# Side-chain changes in a minibinder against a STAS domain-containing protein

The target was a STAS domain-containing protein, and the sequence used may represent a single domain of it. The site was a largely helical surface that combined exposed leucines and isoleucines with small polar residues and several arginines.

Target sequence: MSQQSEILHLHGPLTIKTITNVRDIVQVYLQEAASRNHALIIDIDSGEEIDLTLPQLLLSARQTAARAGVAVTLSKPADGNFLIVLQRAGLLGGDRQEDSFWLEGKAA

Starting minibinder, 84 residues: VKISKEEILRLADYLFENFNEDDLEFEDEFFDEEAVEQTFSIVKSFAERDFDDDDYELIIEALWFILTFFGPPYLREALRRLRA

This is the structural model for those sequences.
Amino acid sequence: MSQQSEILHLHGPLTIKTITNVRDIVQVYLQEAASRNHALIIDIDSGEEIDLTLPQLLLSARQTAARAGVAVTLSKPADGNFLIVLQRAGLLGGDRQEDSFWLEGKAA
Amino acid sequence: VKISKEEILRLADYLFENFNEDDLEFEDEFFDEEAVEQTFSIVKSFAERDFDDDDYELIIEALWFILTFFGPPYLREALRRLRA
């Protein structure tokens, strides 16, 4: 069964300096996805500056979205600066079993 | 080189000293208790893993996230857990 999706494109620095604004945008998209019974696909510009606050936000957003019945996925497997941060923080392949979230993507 | 618990505590003290309540986002229903526990686990893992000297920014980012989105009581609880 095909499910409709809301797509959120994140651009610009995704870091401690901007993450509060990113959280606000994600929250709006989650509210819209919930009201329309859509999934949410997050498309990350991994060519931009990225720090640990982005993975922290995404993990938290995914958990909160699940309460509202909204599935959250990435548009593509993590790459570029995003993948580097995930590796440095130990969020890949270790005791944290979220590898499918970071490394599997869904096109909209 | 492994980052010590004392170094993490020093970084947290720095964040508290530079903390401005007007910049806080806590009391946001966007984040729930499971998100808090995930963040605590990340902070604890830094004290148990080998990081090079350039990894201090990861720790600052994690502690800042707790302070900013969950608030001072949650950062104090994270530090209490680390000390135990």

All structures and binding effects described here were computed, and none was measured in an experiment.

The starting binder met the target through helices 2 and 3 and nearby loops. Each variant was made from the parent, meaning the best design at that point, and was compared with it.

## Variant 1: Phe30→Met

Phe30→Met ranked level with the parent and was not adopted. In the loop before binder helix 2, Phe30 had rested against target Arg23, Val26, Gln27, Leu30, Leu57 and Ala61. Methionine kept all but the Leu30 contact and preserved the backbone hydrogen bond to target Thr64, while binder Glu34 gained a salt bridge to target Arg67. A flexible hydrophobic chain apparently could stand in for the ring.

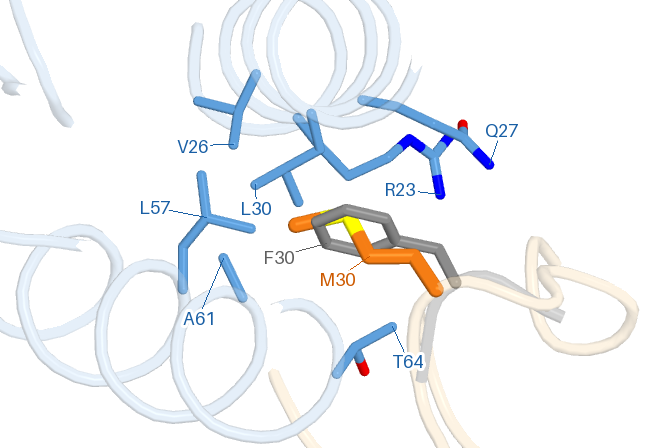
Binder Phe30→Met, with the old side chain in gray, the new one in orange, and target residues including Arg23, Leu30 and Leu57 in blue. In every panel, a dashed line is a polar contact in that particular model; the text goes by what most predictions agree on, which may be fewer bonds.

## Variant 2: Glu61→Val

Predicted binding was weaker with Glu61→Val, so the parent stood. Glu61, in binder helix 3, had lain against target Asp51 and Leu52 and hydrogen-bonded to the Leu52 backbone. Valine removed the like-charge pairing with Asp51 and touched target Leu52 and Thr53, but could not form that bond. Its loss may have outweighed both the charge relief and a new backbone hydrogen bond from binder Ala62 to target Gln56.

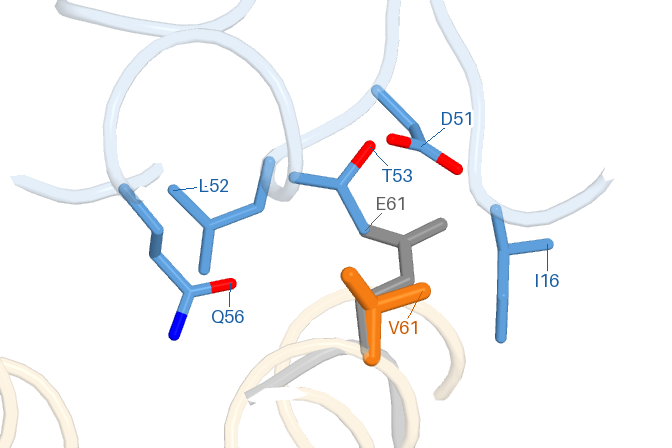
Binder Glu61→Val beside target Asp51, Leu52, Thr53 and Gln56.

## Variant 3: Glu29→Asp

Glu29→Asp ranked far lower and was discarded. Binder Glu29, a loop residue, had hydrogen-bonded through its backbone to target Arg67, whereas the variant could not be placed reliably on the target. Aspartate keeps the charge and the backbone groups, so the old contact did not explain the result.

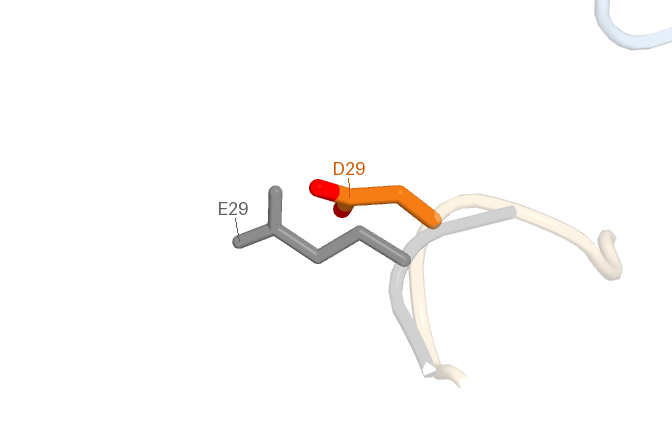
Binder Glu29→Asp, with no target residue near enough to be drawn.

## Variant 4: Glu34→Thr + Glu57→Asn + Glu61→Ser + Ala62→Lys

Together, these changes greatly underperformed in silico, and none was kept. In the parent, binder Glu34 had contacted target Gln63, binder Glu61 had bonded to the target Leu52 backbone, and binder Glu57 had lacked a steady partner. Binder Ala62 had only grazed target Leu52 and Gln56. The variant had no dependable binding mode. Serine may have been too short, or lysine too bulky, but their effects could not be separated.

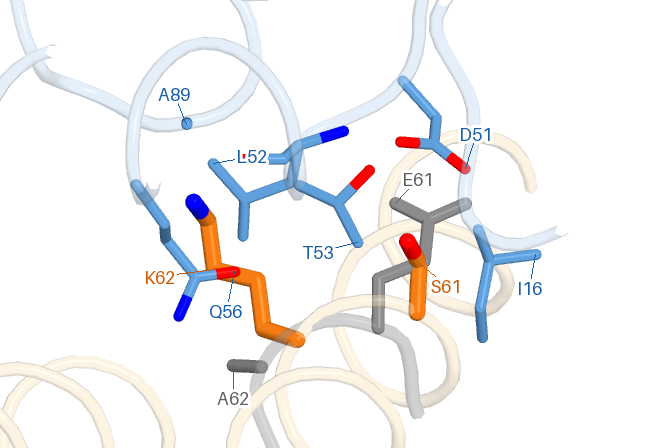
Binder Glu61→Ser and Ala62→Lys, overlaid on the earlier design's pose near target Asp51, Leu52 and Gln56.

## Variant 5: Phe46→Tyr

Phe46→Tyr was expected to hurt binding severely and was set aside. Phe46, in binder helix 2, had made a nonpolar contact with target Leu52, and with tyrosine the arrangement of the complex became uncertain. The added hydroxyl may have found neither room nor a hydrogen-bonding partner on this hydrophobic patch.

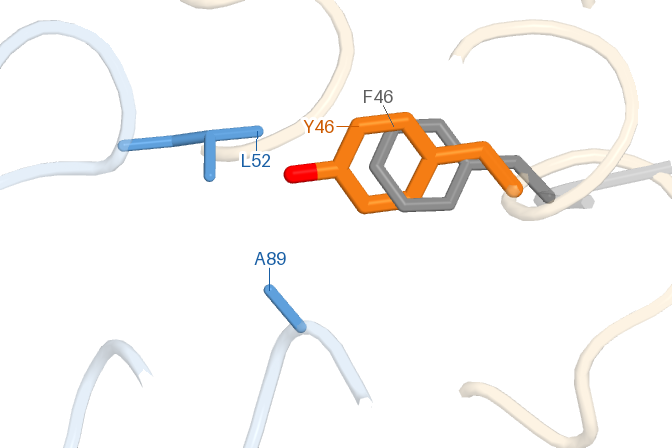
Binder Phe46→Tyr, superimposed on the earlier design's pose beside target Leu52 and Ala89.

## Variant 6: Glu57→Asp

Glu57→Asp outperformed the parent in silico and was carried forward. The change shortened a side chain in binder helix 3 by one methylene group while keeping its negative charge. Neither residue held a persistent contact with the target in this comparison, so the interface offered no direct explanation.

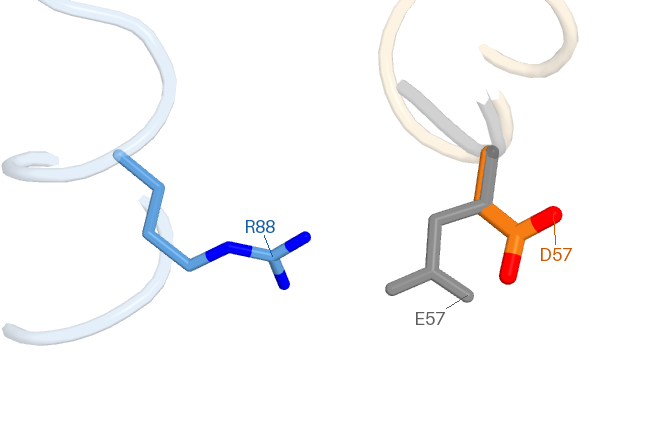
Binder Glu57→Asp shown with target Arg88.

## Variant 7: Thr39→Asn

The Thr39→Asn variant ranked lower and did not replace the parent. In binder helix 2, threonine had scarcely reached target Gln56 and Ser60, and the asparagine amide hydrogen-bonded to both. However, binder Glu25 lost its contact with target Thr20 and its salt bridge to target Arg23, and binder Arg49 lost its bond to the target Ala89 backbone. The local gain may have come at the expense of the wider fit.

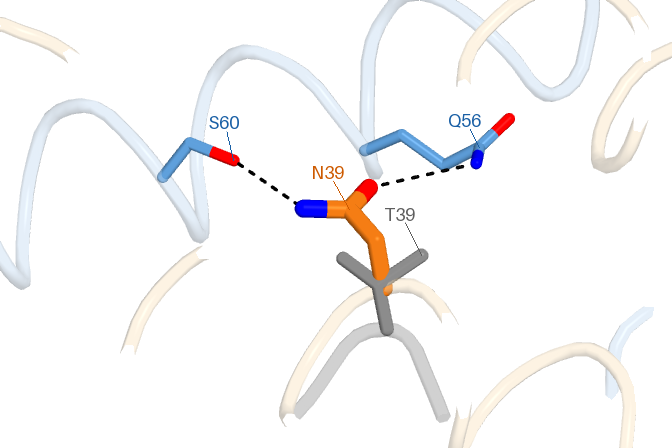
Binder Thr39→Asn next to target Gln56 and Ser60.

## Variant 8: Glu61→Gln

Glu61→Gln left predicted binding essentially unchanged, and the parent was retained. Glutamine kept the contacts with target Asp51 and Leu52, including the hydrogen bond to the Leu52 backbone, and also reached target Thr53. The neutral amide removed the like-charge pairing with Asp51, but this brought no clear benefit in this background.

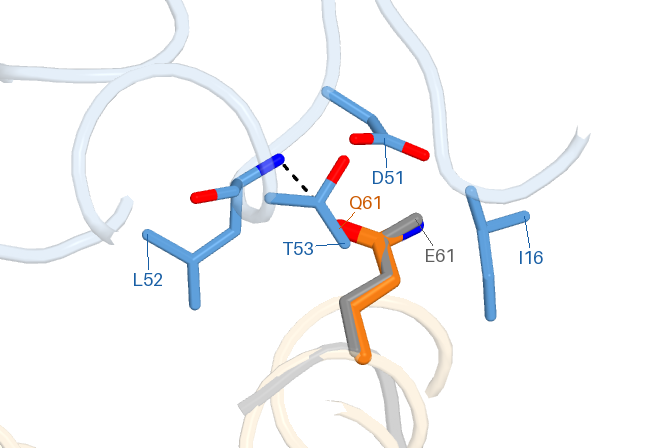
Binder Glu61→Gln among target Ile16, Asp51, Leu52 and Thr53.

## Variant 9: Glu25→Ala + Phe31→Leu + Glu61→Met + Phe70→His

Predicted binding was much weaker for this combination, which was dropped. Binder Glu25 had formed a salt bridge with target Arg23, binder Phe31 had covered target Arg23, Leu57 and Ser60, and binder Phe70 had brushed that same serine. No reliable complex emerged for the variant. Alanine cannot make the salt bridge, and methionine cannot readily replace the bond from binder Glu61 to the target Leu52 backbone, but no single change could be blamed.

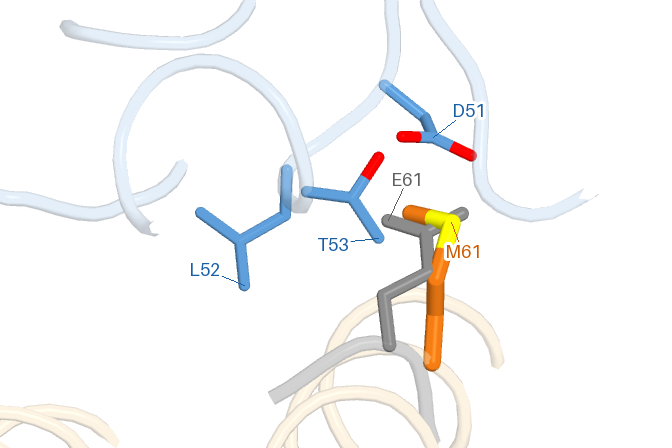
Binder Glu61→Met with target Asp51, Leu52 and Thr53.

## Variant 10: Phe46→Tyr

Phe46→Tyr, now made in the parent carrying Asp57, ranked far lower and was again rejected. Binder Phe46 had still leaned on target Leu52, and tyrosine once more left the binder without a well-defined position. The repetition supported the inference that a hydroxyl on this ring was poorly accommodated.

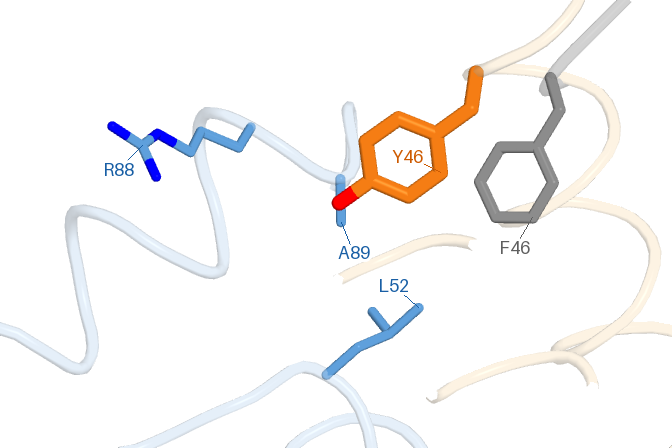
Binder Phe46→Tyr near target Leu52, Arg88 and Ala89.

## Variant 11: Thr39→Asn + Phe46→Leu + Asp54→Glu + Glu61→Gln

This variant ranked higher and became the parent, with all four changes retained. Binder Asn39 hydrogen-bonded to target Gln56 and Ser60, while binder Leu46 touched target Leu52 and Ala89 only lightly. Binder Glu54 preserved the backbone hydrogen bond to target Arg88, and binder Gln61 kept the bond to target Leu52 without placing a charge beside target Asp51.

Asn39 alone had ranked lower and Gln61 alone had been neutral. The gain therefore seemed to arise from the other changes or from the combination. The smaller leucine might, for example, have let the helices settle differently.

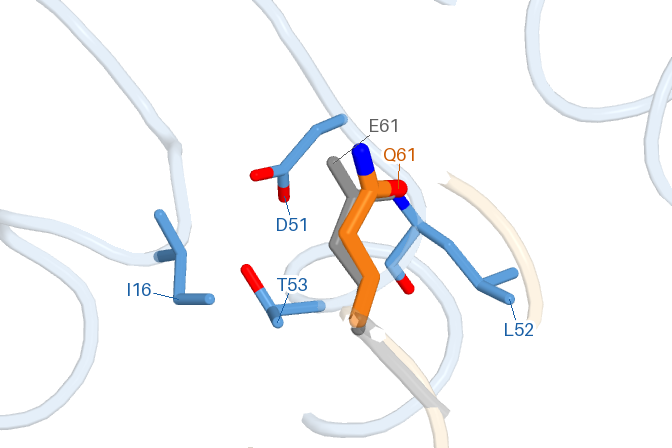
Binder Glu61→Gln alongside target Ile16, Asp51, Leu52 and Thr53.

## Variant 12: Ala35→Ser

Ala35→Ser underperformed in silico and was not kept. Both side chains, in binder helix 2, sat against target Ser60, and the new hydroxyl gained no hydrogen bond to the target. Elsewhere, binder Phe65 picked up target Ile19, but binder Asp55 lost its salt bridge to target Arg88. An unpaired polar group, or the lower helix propensity of serine, could have been responsible.

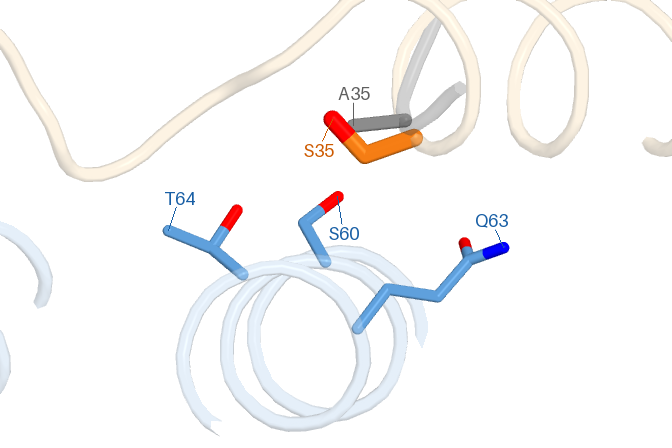
Binder Ala35→Ser with target Ser60, Gln63 and Thr64.

## Variant 13: Phe31→Tyr

With Phe31→Tyr, predicted binding was far weaker, and the parent kept its phenylalanine. This binder loop residue had contacted target Leu57 and Ser60. Tyrosine retained both and added target Arg23 and a backbone hydrogen bond to target Thr64, while binder Phe30 reached target Gln31.

Around target Arg88, binder Asp52 gained a salt bridge, binder Asp57 lost one it had formed in this parent, and binder Glu54 exchanged its backbone hydrogen bond for simple contact. The hydroxyl may have shifted the binder, but these exchanges did not account for so large a decline.

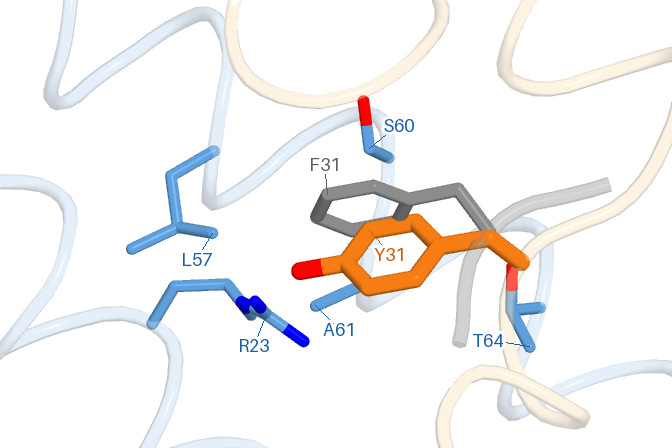
Binder Phe31→Tyr beside target Arg23, Leu57, Ser60 and Thr64.

## Variant 14: Phe30→His + Phe31→Tyr + Gln38→Glu + Gln61→Glu

These changes were expected to hurt greatly and were all discarded. Binder Phe30 and Phe31 had covered a surface including target Leu30, Leu57 and Ala61, while binder Gln38 had touched target Gln63. The variant, which yielded no trustworthy complex, made both rings more polar and returned an acid to the position facing target Asp51. Tyr31 had been damaging alone and probably contributed, although the share of each change was unresolved.

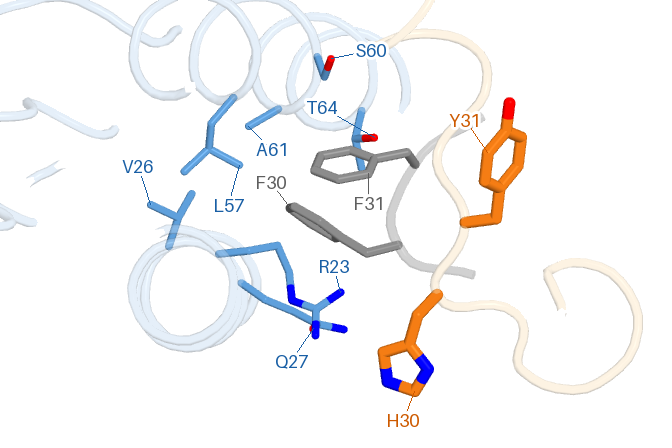
Binder Phe30→His and Phe31→Tyr, placed on the earlier design's pose with target Arg23, Gln27, Leu57 and Ser60.

## Variant 15: Gln61→Glu

The reversion Gln61→Glu ranked lower, so glutamine stayed. Glutamate kept the hydrogen bond to the target Leu52 backbone, but no longer packed against that residue and brought negative charge back beside target Asp51. Binder Asp57 also lost its salt bridge to target Arg88, while binder Phe65 gained target Ile19. Repulsion was a plausible cost, though it seemed to depend on context, since the two residues had been equivalent in variant 8.

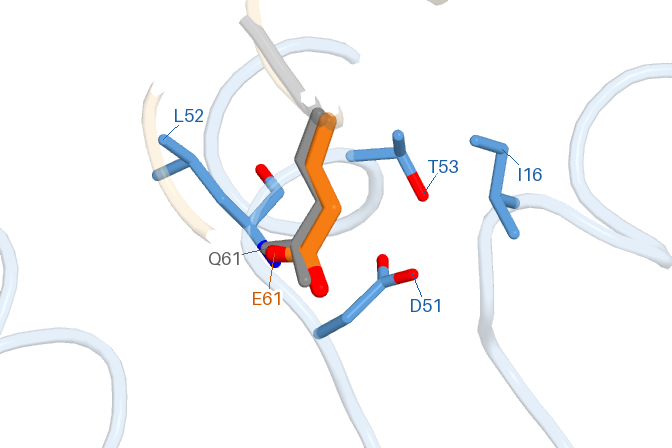
Binder Gln61→Glu near target Ile16, Asp51, Leu52 and Thr53.

## Variant 16: Asp32→Asn

Predicted binding was stronger with Asp32→Asn, and this variant became the parent. Binder Asp32, in the loop before helix 2, had lain against target Arg67 in a salt bridge, whereas the neutral asparagine contacted target Gln63. Binder Glu25 gained a backbone hydrogen bond to target Arg23, and binder Asp57 lost its bridge to target Arg88. The loop may have settled more favorably, but the contacts did not clearly explain the gain.

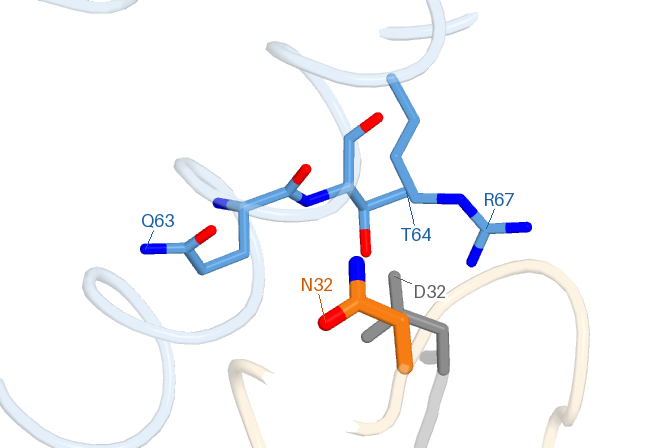
Binder Asp32→Asn with target Gln63, Thr64 and Arg67.

## Variant 17: Phe69→Met

Phe69→Met underperformed by a wide margin in silico and was rejected. From binder helix 3, methionine reached target Ile19, Thr20 and Arg23, just as the ring had. However, binder Glu25 lost its contact with target Thr20 and its backbone bond to target Arg23. Binder Phe65 replaced binder Trp64 against target Ile19, and binder Asn39 gained a hydrogen bond to target Ser60. The rigid ring may have supported its neighbors in a way that a flexible chain could not.

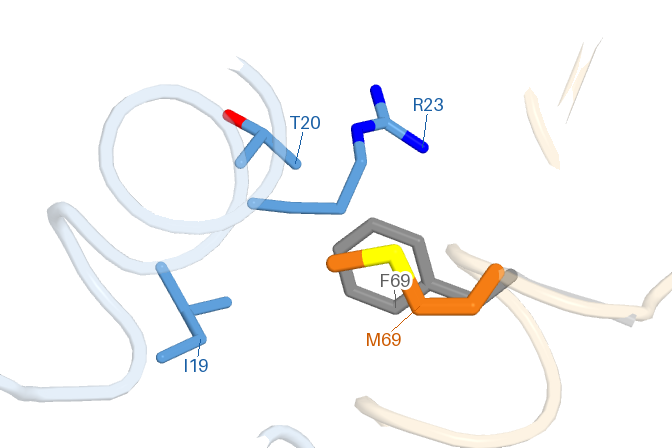
Binder Phe69→Met beside target Ile19, Thr20 and Arg23.

## Variant 18: Gln38→Arg

Gln38→Arg was expected to hurt binding and was not carried forward. In this parent, Gln38 of binder helix 2 had rested on target Leu59, and arginine instead formed a salt bridge with target Glu98. Binder Asp28, Ala35 and Asn39 gained polar interactions with target Arg23, Gln63 and Ser60, respectively. Binder Glu25, however, lost its hold on target Thr20 and Arg23, which may have outweighed those additions.

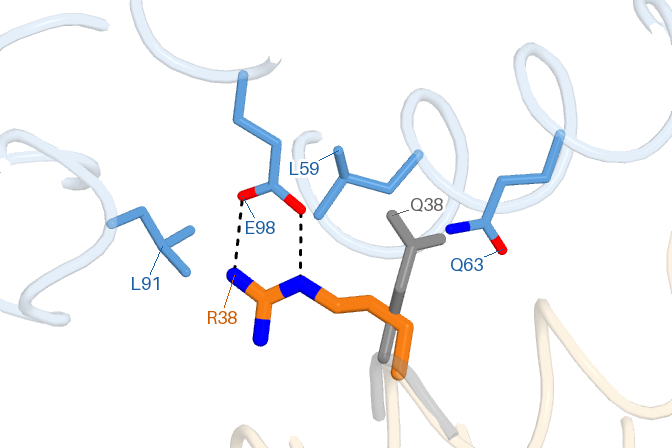
Binder Gln38→Arg among target Leu59, Gln63, Leu91 and Glu98.

## Variant 19: Ala35→Ser

Made in the parent carrying Asn32, Ala35→Ser ranked lower, and alanine was retained. Serine again contacted target Ser60 without adding a hydrogen bond, and binder Asn32 lost contact with target Gln63. Because a different contact had been lost in variant 12, the shared cost more likely lay with the serine itself.

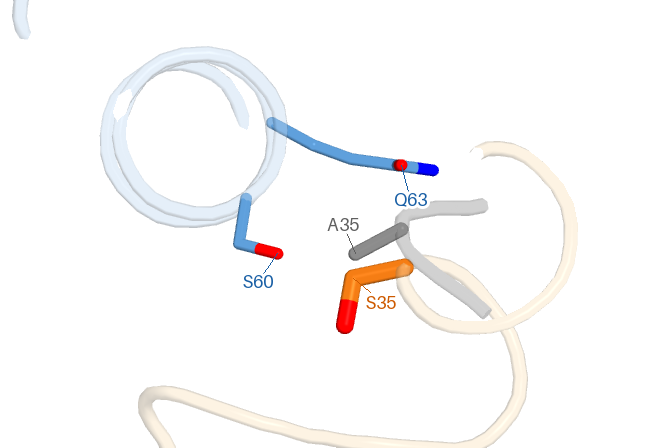
Binder Ala35→Ser next to target Ser60 and Gln63.

## The final design and the preferences of the site

The best design overall was variant 16, which ranked far higher than the starting binder. It carried Asp32→Asn + Thr39→Asn + Phe46→Leu + Asp54→Glu + Glu57→Asp + Glu61→Gln, and its interface was predicted with confidence.

Final sequence: VKISKEEILRLADYLFENFNEDDLEFEDEFFNEEAVEQNFSIVKSLAERDFDDEDYDLIIQALWFILTFFGPPYLREALRRLRA

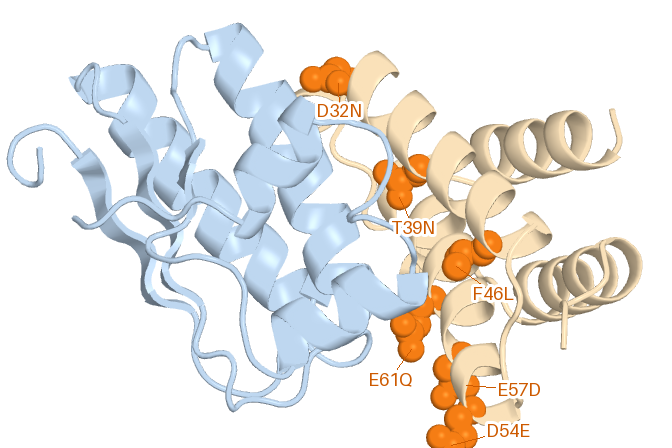
The final complex, with the target in pale blue, the binder in pale orange, and side chains that differ from the start as orange spheres.

The predictions favored a hydrophobic binder face. Binder Phe30 covered the region around target Val26, Leu57 and Ala61, and binder Phe69 lay over target Ile19, Thr20 and Arg23. Methionine was tolerated at binder position 30 but not at 69, and position 31 preferred phenylalanine to tyrosine. Binder Leu58, Trp64 and Phe65 covered target Ile16, Ile19, Leu52, Thr53 and Leu57, although they were never varied.

Among polar positions, the predictions favored a side chain at binder position 61 that could hydrogen-bond to the target Leu52 backbone, with neutral glutamine preferred in the later background. Binder Glu25 and Asp55 supplied acidic partners for target Arg23 and Arg88. Asparagine was preferred at binder position 32 and aspartate at 57, while binder Asn39, Leu46 and Glu54 were supported only as part of a combination.

The predictions disfavored added hydroxyls at binder positions 31, 35 and 46, as well as aspartate at 29, arginine at 38 and valine at 61. A new hydrogen bond or salt bridge did not by itself strengthen predicted binding, and variants that gained one while loosening binder Glu25 from target Thr20 and Arg23 ranked lower.